# A nanobody at the surface of KhpA

Our target is KhpA, a small bacterial RNA-binding protein. The site we are looking at spans a set of strands, which mix hydrophobic and charged side chains, and the helices and loops beside them.

Here is the target: MSELKDLINYVSKALVDMPDHVEVNEIVGEQTTVIELKVDKSDLGKVIGKQGRTARALRTILNAASTKLKKRSVLEIIE

And here is the starting nanobody: EVQLVESGGGLVQPGGSLRLSCAASGFHFEYTSMSWVRQAPGKGLEWVAVILAEDDETDYVDSVKGRFTISRDNAKKSLYLQMNSLRAEDTAVYYCARGYFTPENIPRSPNFVRGQGTLVTVSS

Backbone model:
Amino acid sequence: MSELKDLINYVSKALVDMPDHVEVNEIVGEQTTVIELKVDKSDLGKVIGKQGRTARALRTILNAASTKLKKRSVLEIIE
Amino acid sequence: EVQLVESGGGLVQPGGSLRLSCAASGFHFEYTSMSWVRQAPGKGLEWVAVILAEDDETDYVDSVKGRFTISRDNAKKSLYLQMNSLRAEDTAVYYCARGYFTPENIPRSPNFVRGQGTLVTVSS
């Protein structure tokens, strides 16, 4: 399991009420890796946050970790 | 229910311009990346452009760089594609799609939802 996938999985499970329903998939492209985060419907607000603040924070952390690994990554929250 | 409705297609001469629109509803549009994909007659789906959920960063397939501009209006839940300097090879049905896609993952993502499409025909 990749470091980026593990990072998003760990943080997301800490944010939601139903951590066993968190699913993270990694789609590795030639230039960009897509990290797909799925959570229980009831937890969608927990990963987006008020005015998107939590989603923005997750993306910021992912981008910093990606830069350390010399990769470009994008977080997509699956509804 | 998620809905994406494309509009703005039509017949245009080479070198002409068109602006496509997409009305979105039923999901958190402003926190989701949005893409345009197209399907030329007898061909598979081709990713065209993406605009990211945060910071509105954009990317394009090489064949349209400098000619097409993707944009969004989060207040109107709307996605746009400005197409300039159109060529015959741009003829296709254009789809508004939810999500970030690359040539490697379209249409594989579970986040992939698209509308019915709008036809663009570039012909003399």

Numbering runs sequentially along each chain, with no antibody scheme. Every structure and change in binding comes from computation, not measurement. We compare each mutant with the template, the best design so far, and carry its mutations forward only if it ranks higher.

## The CDR loops and the target's charges

We begin with E57R/P110R. In the binder's CDR2, E57 forms a salt bridge with target R72, while P110 in CDR3 only grazes target E36. For this pair, predicted binding improves, and it becomes the template. R57 has no lasting contact, but R110 makes salt bridges to target E23 and E36, a backbone hydrogen bond to E36, and contacts with target N25 and I78. Placing a positive charge among acids probably helps, though the mutations are not tested separately.

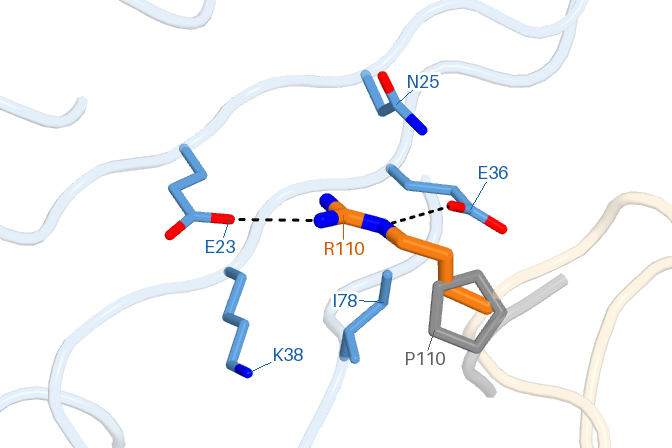
P110R is shown with the old side chain in gray, the new one in orange, and target E23, N25, E36, K38 and I78 in blue. The close-ups each come from a single predicted structure, whose polar contacts are dashed; the text follows the consensus of the predictions, so the two can differ.

E54Y replaces a CDR2 glutamate that pairs with R56 and R59 on a target helix. The computed verdict is neutral, so the template stays. The tyrosine lies against target A55, R56 and R59, and that packing may make up for the lost salt bridges.

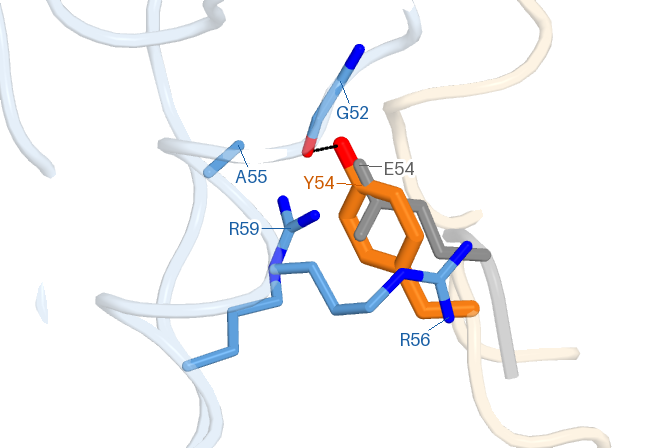
Here is E54Y beside target G52, A55, R56 and R59.

## CDR1 and the strand around target E76

Now take S33H, in CDR1, where the serine hydrogen-bonds to target E76. The binding call is a predicted gain, and we keep it. The histidine rests against target V74 and E76 and hydrogen-bonds to the backbone of L75. Binder Y100 and N111 also gain hydrogen bonds, to target E76 and E79 respectively, so the ring may help seat CDR3 as well.

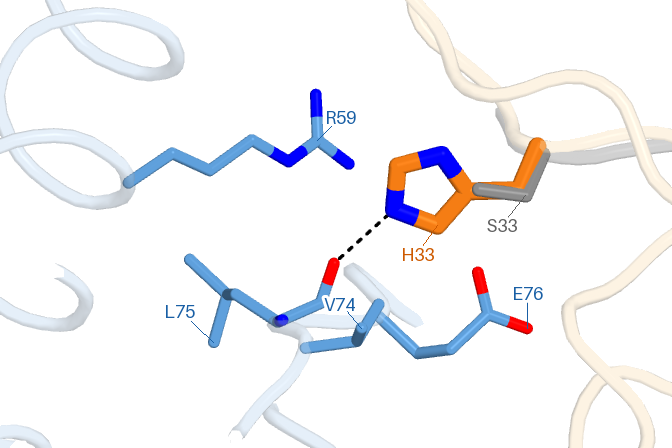
S33H appears with target R59, V74, L75 and E76.

H33D exchanges that ring, with its contacts along target V74 to E76, for an acid. On this change, predicted binding suffers. The aspartate loses the bond to target L75 and sits against target E76, where the two negative charges probably repel.

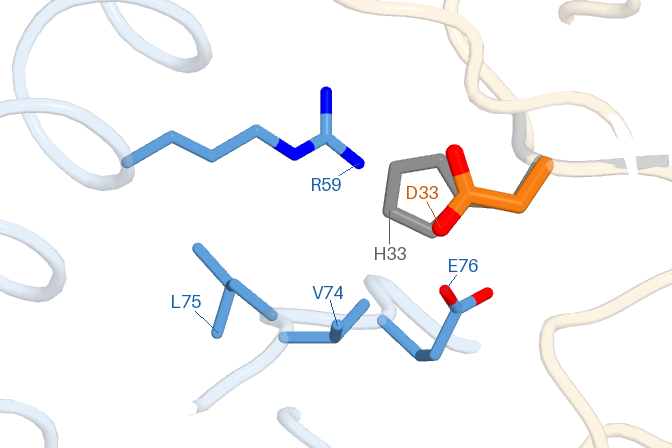
This view shows H33D near target R59, V74, L75 and E76.

H33W/Y100Q changes the same histidine together with Y100 in CDR3, which touches target T32, V34 and V74 and hydrogen-bonds to R72 and E76. The modelled verdict is strongly destabilizing for binding. W33 keeps only target V74, and Q100 only target V34. Both positions lose hydrogen bonds and packing, so either could be responsible.

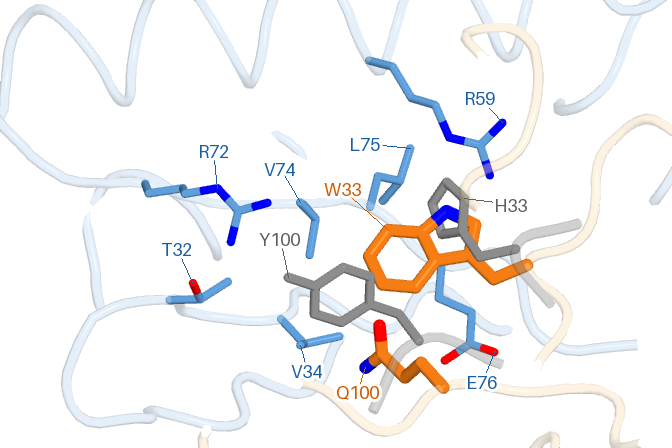
H33W/Y100Q is drawn with target T32, V34, R72, V74, L75 and E76.

R57E/Y100N removes that tyrosine again and restores the starting glutamate at binder position 57, where the arginine now lies near the like-charged target R72. The call is an expected loss of binding. E57 finds no stable partner. N100 holds target V74 and E76 but gives up T32, V34 and R72. Binder F101 picks up contacts on the strands, apparently too little to compensate.

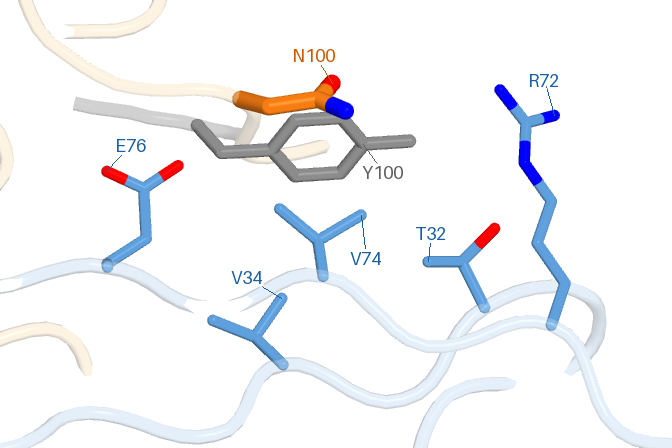
Y100N is shown among target T32, V34, R72, V74 and E76.

Y31F/H33T lies wholly in CDR1. Y31 rests on target I48, Q51 and G52, while H33 holds the strand at target V74 to E76. With these mutations, computed binding weakens. F31 keeps the tyrosine's contacts. T33 hydrogen-bonds to target E76 much as serine does, and the bonds that came with histidine disappear. That makes position 33 the likelier cause.

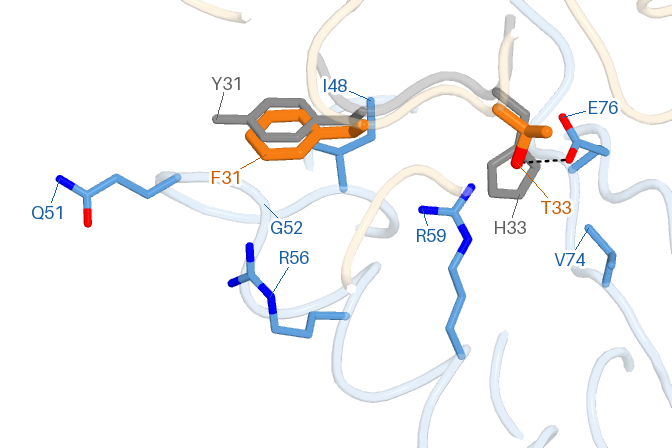
Here is Y31F/H33T with target I48, Q51, G52, R59, V74 and E76.

## CDR3 and the target's glutamates

G99R puts a long side chain where a CDR3 glycine just brushes target E76. The prediction finds this destabilizing for binding. R99 lies against E76 and gains a salt bridge to target E36, but binder R110 loses its links to target E23 and E36. The two arginines may be competing for one acidic patch.

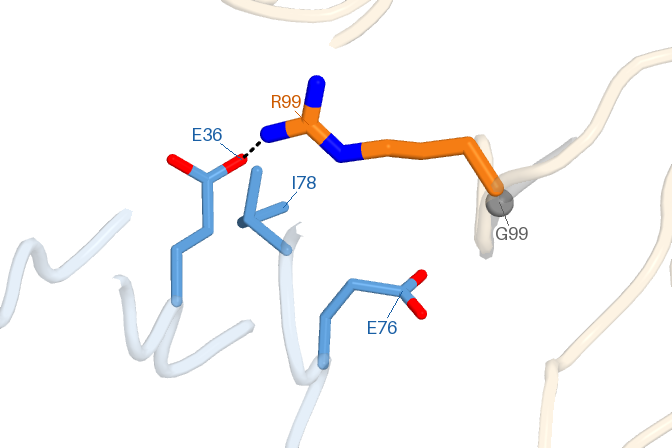
G99R appears beside target E36, E76 and I78.

R110K alters the binder arginine that makes those links, the salt bridge to target E23 and the backbone bond to E36. The predicted binding call is essentially no change, and arginine stays. Lysine keeps the backbone bond and touches target I78 without bridging to E23, which suggests that this particular bridge is dispensable.

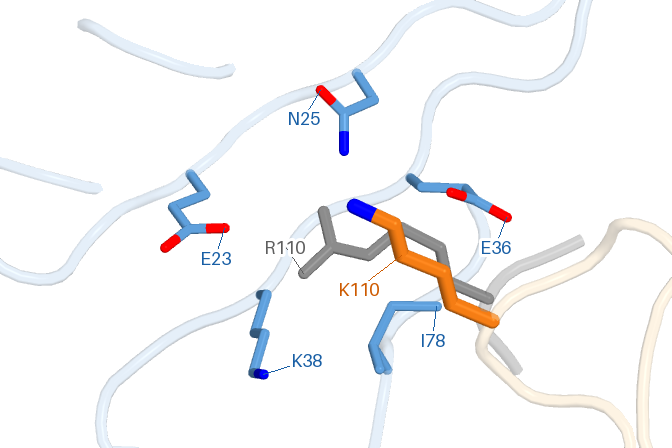
R110K is drawn with target E23, N25, E36, K38 and I78.

## Around the target's C-terminus

F27S changes a CDR1 phenylalanine that scarcely reaches the target's last residue, E79. Here, predicted binding suffers badly. Serine makes no lasting contact, and its neighbour H28 loses its whole hold on target E79, which gains a salt bridge to binder R98. The phenylalanine probably supports the loop shape that positions H28.

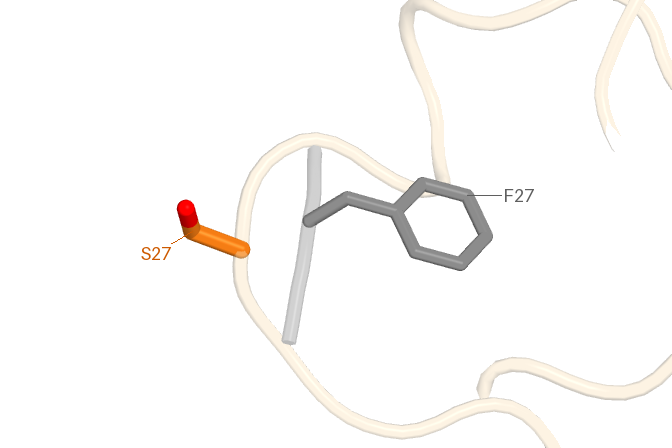
F27S is shown with the old binder laid onto the new pose and no target residue close enough to draw.

Y100N/N111I changes two CDR3 residues. Y100 covers target T32, V34 and V74, while N111 touches target I78 and hydrogen-bonds to E76 and the backbone of E79. The computed verdict is severely destabilizing for binding. N100 keeps only its backbone bond to target E76. I111 lies against target E36, E76 and I78, with a backbone bond to E36, but its side chain cannot hydrogen-bond. Losses at both positions plausibly add up.

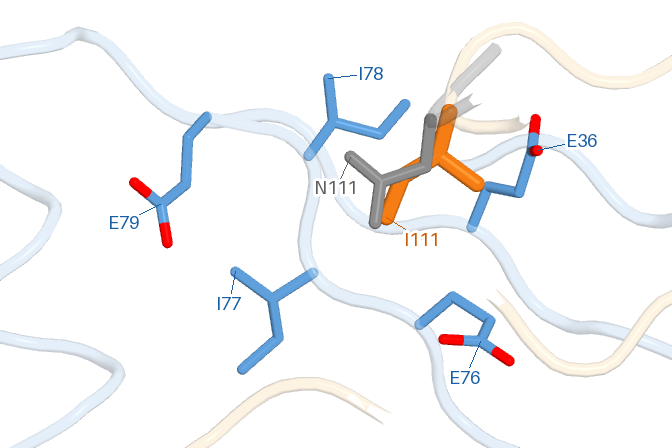
Here is N111I with target E36, E76, I77, I78 and E79.

## Across the face of the strands

In L52E/R108L, both old residues make only glancing contact: L52 in CDR2 with target R72, and R108 in CDR3 with target I27 and E36. The binding call is a modelled gain, and this is our new template. E52 forms a salt bridge with target R72, and L108 settles against target I27. Acid meets base and hydrophobe meets hydrophobe, so either or both could contribute.

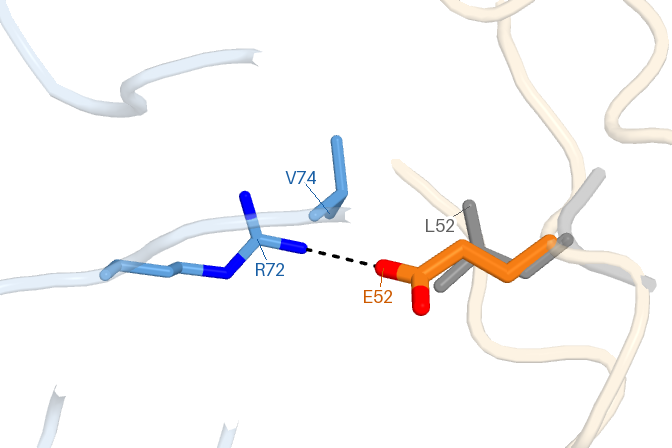
L52E appears next to target R72 and V74.

G99E returns to the binder glycine that skims target E76. On this mutation, expected binding falls sharply. The new glutamate presses against that like charge, while binder N111 loses its contacts with E76 and binder S109 its bond to target E36. Since arginine also fares worse here, space is probably tight, with repulsion an added cost.

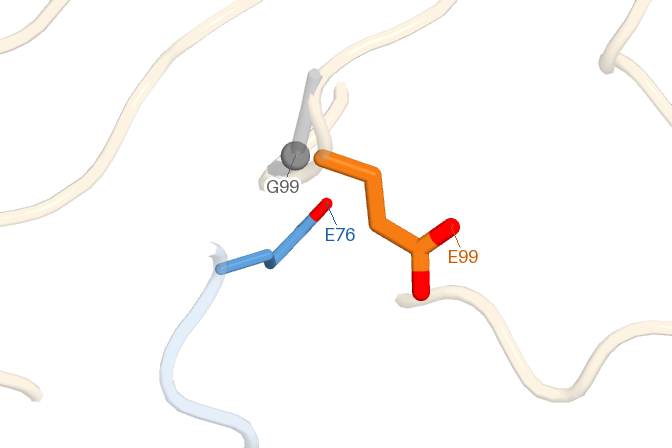
This view shows G99E and target E76.

N111Y replaces the binder asparagine that hydrogen-bonds to target E76 and E79. The predicted verdict is destabilizing for binding. The tyrosine lies against target E36, K38 and I78 but makes neither bond. As with isoleucine, added packing seems a poor substitute for those polar links.

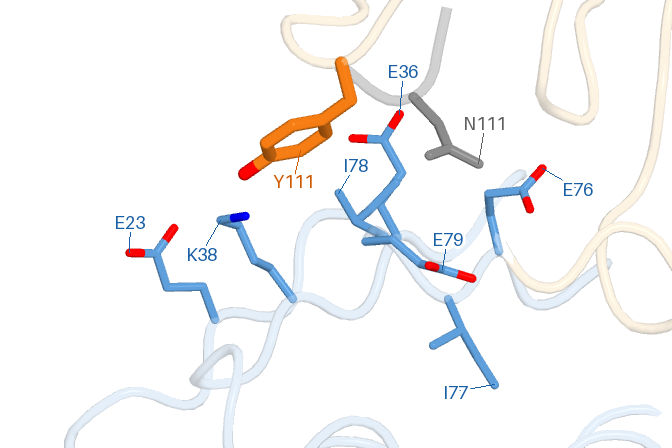
N111Y is drawn with target E36, K38, E76, I78 and E79.

Y100S changes only the CDR3 tyrosine lying over target T32, V34 and V74. The call is a large loss in computed binding. Serine retains the backbone bond to target E76 and none of the packing. The ring's coverage probably matters, which fits the decline of every mutant that removes it.

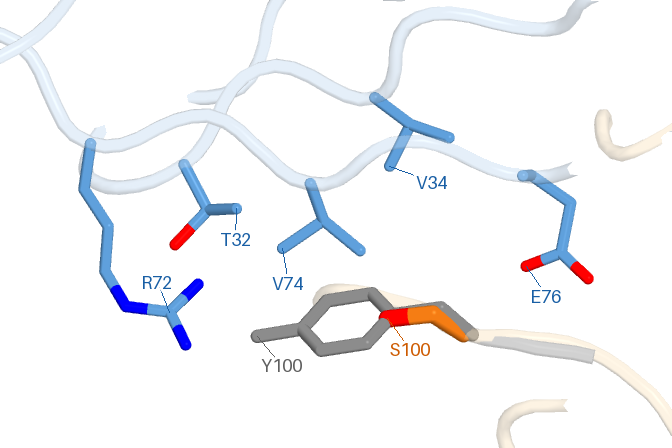
Y100S is shown among target T32, V34, R72, V74 and E76.

## The target's helices and the binder's loops

Consider E54I/R110S. In this template's model, binder E54 leans on target R56, and binder R110 only lightly meets target E36. For this pair, predicted binding suffers. I54 still touches R56, and S110 hydrogen-bonds to E36, so the contacts do not explain the result. Removing two charges that complement the target may play a part.

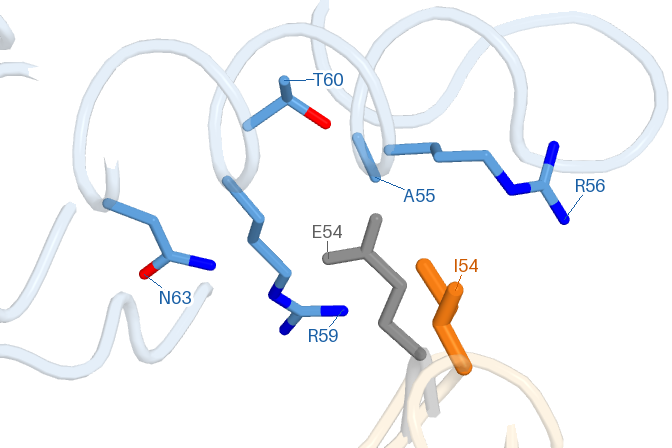
Here is E54I beside target A55, R56, R59, T60 and N63.

H28L replaces a CDR1 histidine that touches target L44 and I48 and hydrogen-bonds to E79. The modelled verdict is weaker binding. Leucine keeps only target I48, and binder N111 also loses its bond to E79. Histidine seems suited to a spot that calls for both packing and polar contact.

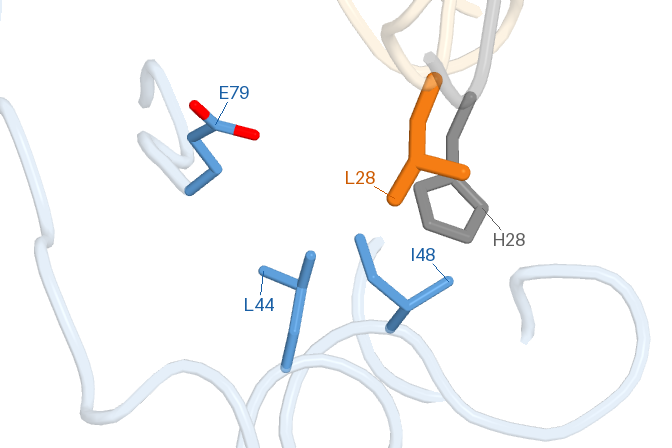
H28L appears with target L44, I48 and E79.

F101L changes a CDR3 phenylalanine with no persistent target contact. The binding call is a predicted gain, and we keep the leucine. It has no persistent contact either, while binder Y100 loses target V34 and binder S109 loses its bond to target E36. The contacts leave this gain unexplained.

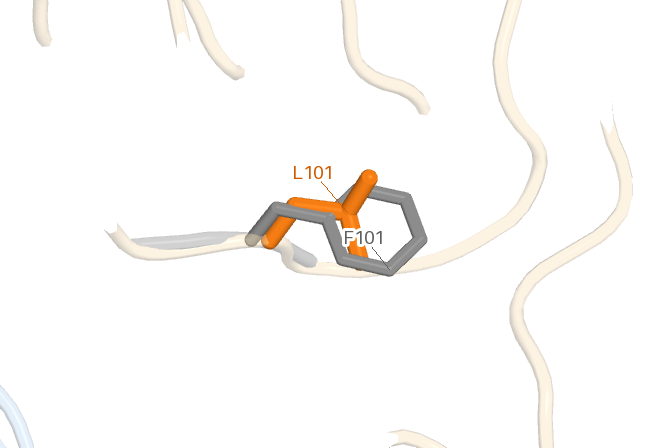
F101L is shown with no target residue near enough to draw.

## The interface as a whole

That mutant is the best of the series. It carries S33H/L52E/E57R/F101L/R108L/P110R, has a confidently modelled interface, and is predicted to bind far better than the start.

Its sequence is: EVQLVESGGGLVQPGGSLRLSCAASGFHFEYTHMSWVRQAPGKGLEWVAVIEAEDDRTDYVDSVKGRFTISRDNAKKSLYLQMNSLRAEDTAVYYCARGYLTPENIPLSRNFVRGQGTLVTVSS

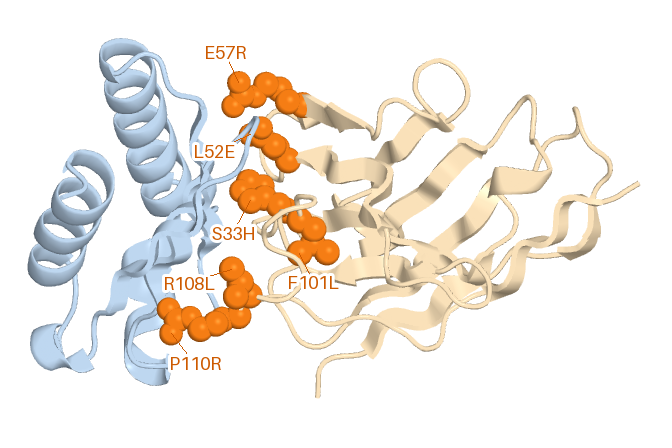
The whole complex shows the target in pale blue and the binder in pale orange, with side chains that differ from the start as orange spheres.

So what does KhpA want from a binder? Along its strands, the predictions favor an aromatic ring at binder position 100 over target T32 and V74, histidine at 33 reaching the backbone of target L75, and asparagine at 111 bonding to target E76 and E79. They also favor histidine at binder position 28, between the target's helix and C-terminus, with F27 as its likely support.

Around that core, they favor matched chemistry: an acid at binder position 52 facing target R72, a hydrophobic residue at 108 against target I27, and arginine or lysine at 110 near the target's glutamates. Each of these enters as part of a pair, so its own share is uncertain. Binder position 54 accepts glutamate or tyrosine, and 101 does better with leucine than phenylalanine.

In the binder, the predictions argue against an acid at 33 or 99 beside target E76, a long side chain in place of G99, a smaller polar residue in place of Y100, and trading the hydrogen bonds of H28 or N111 for packing alone.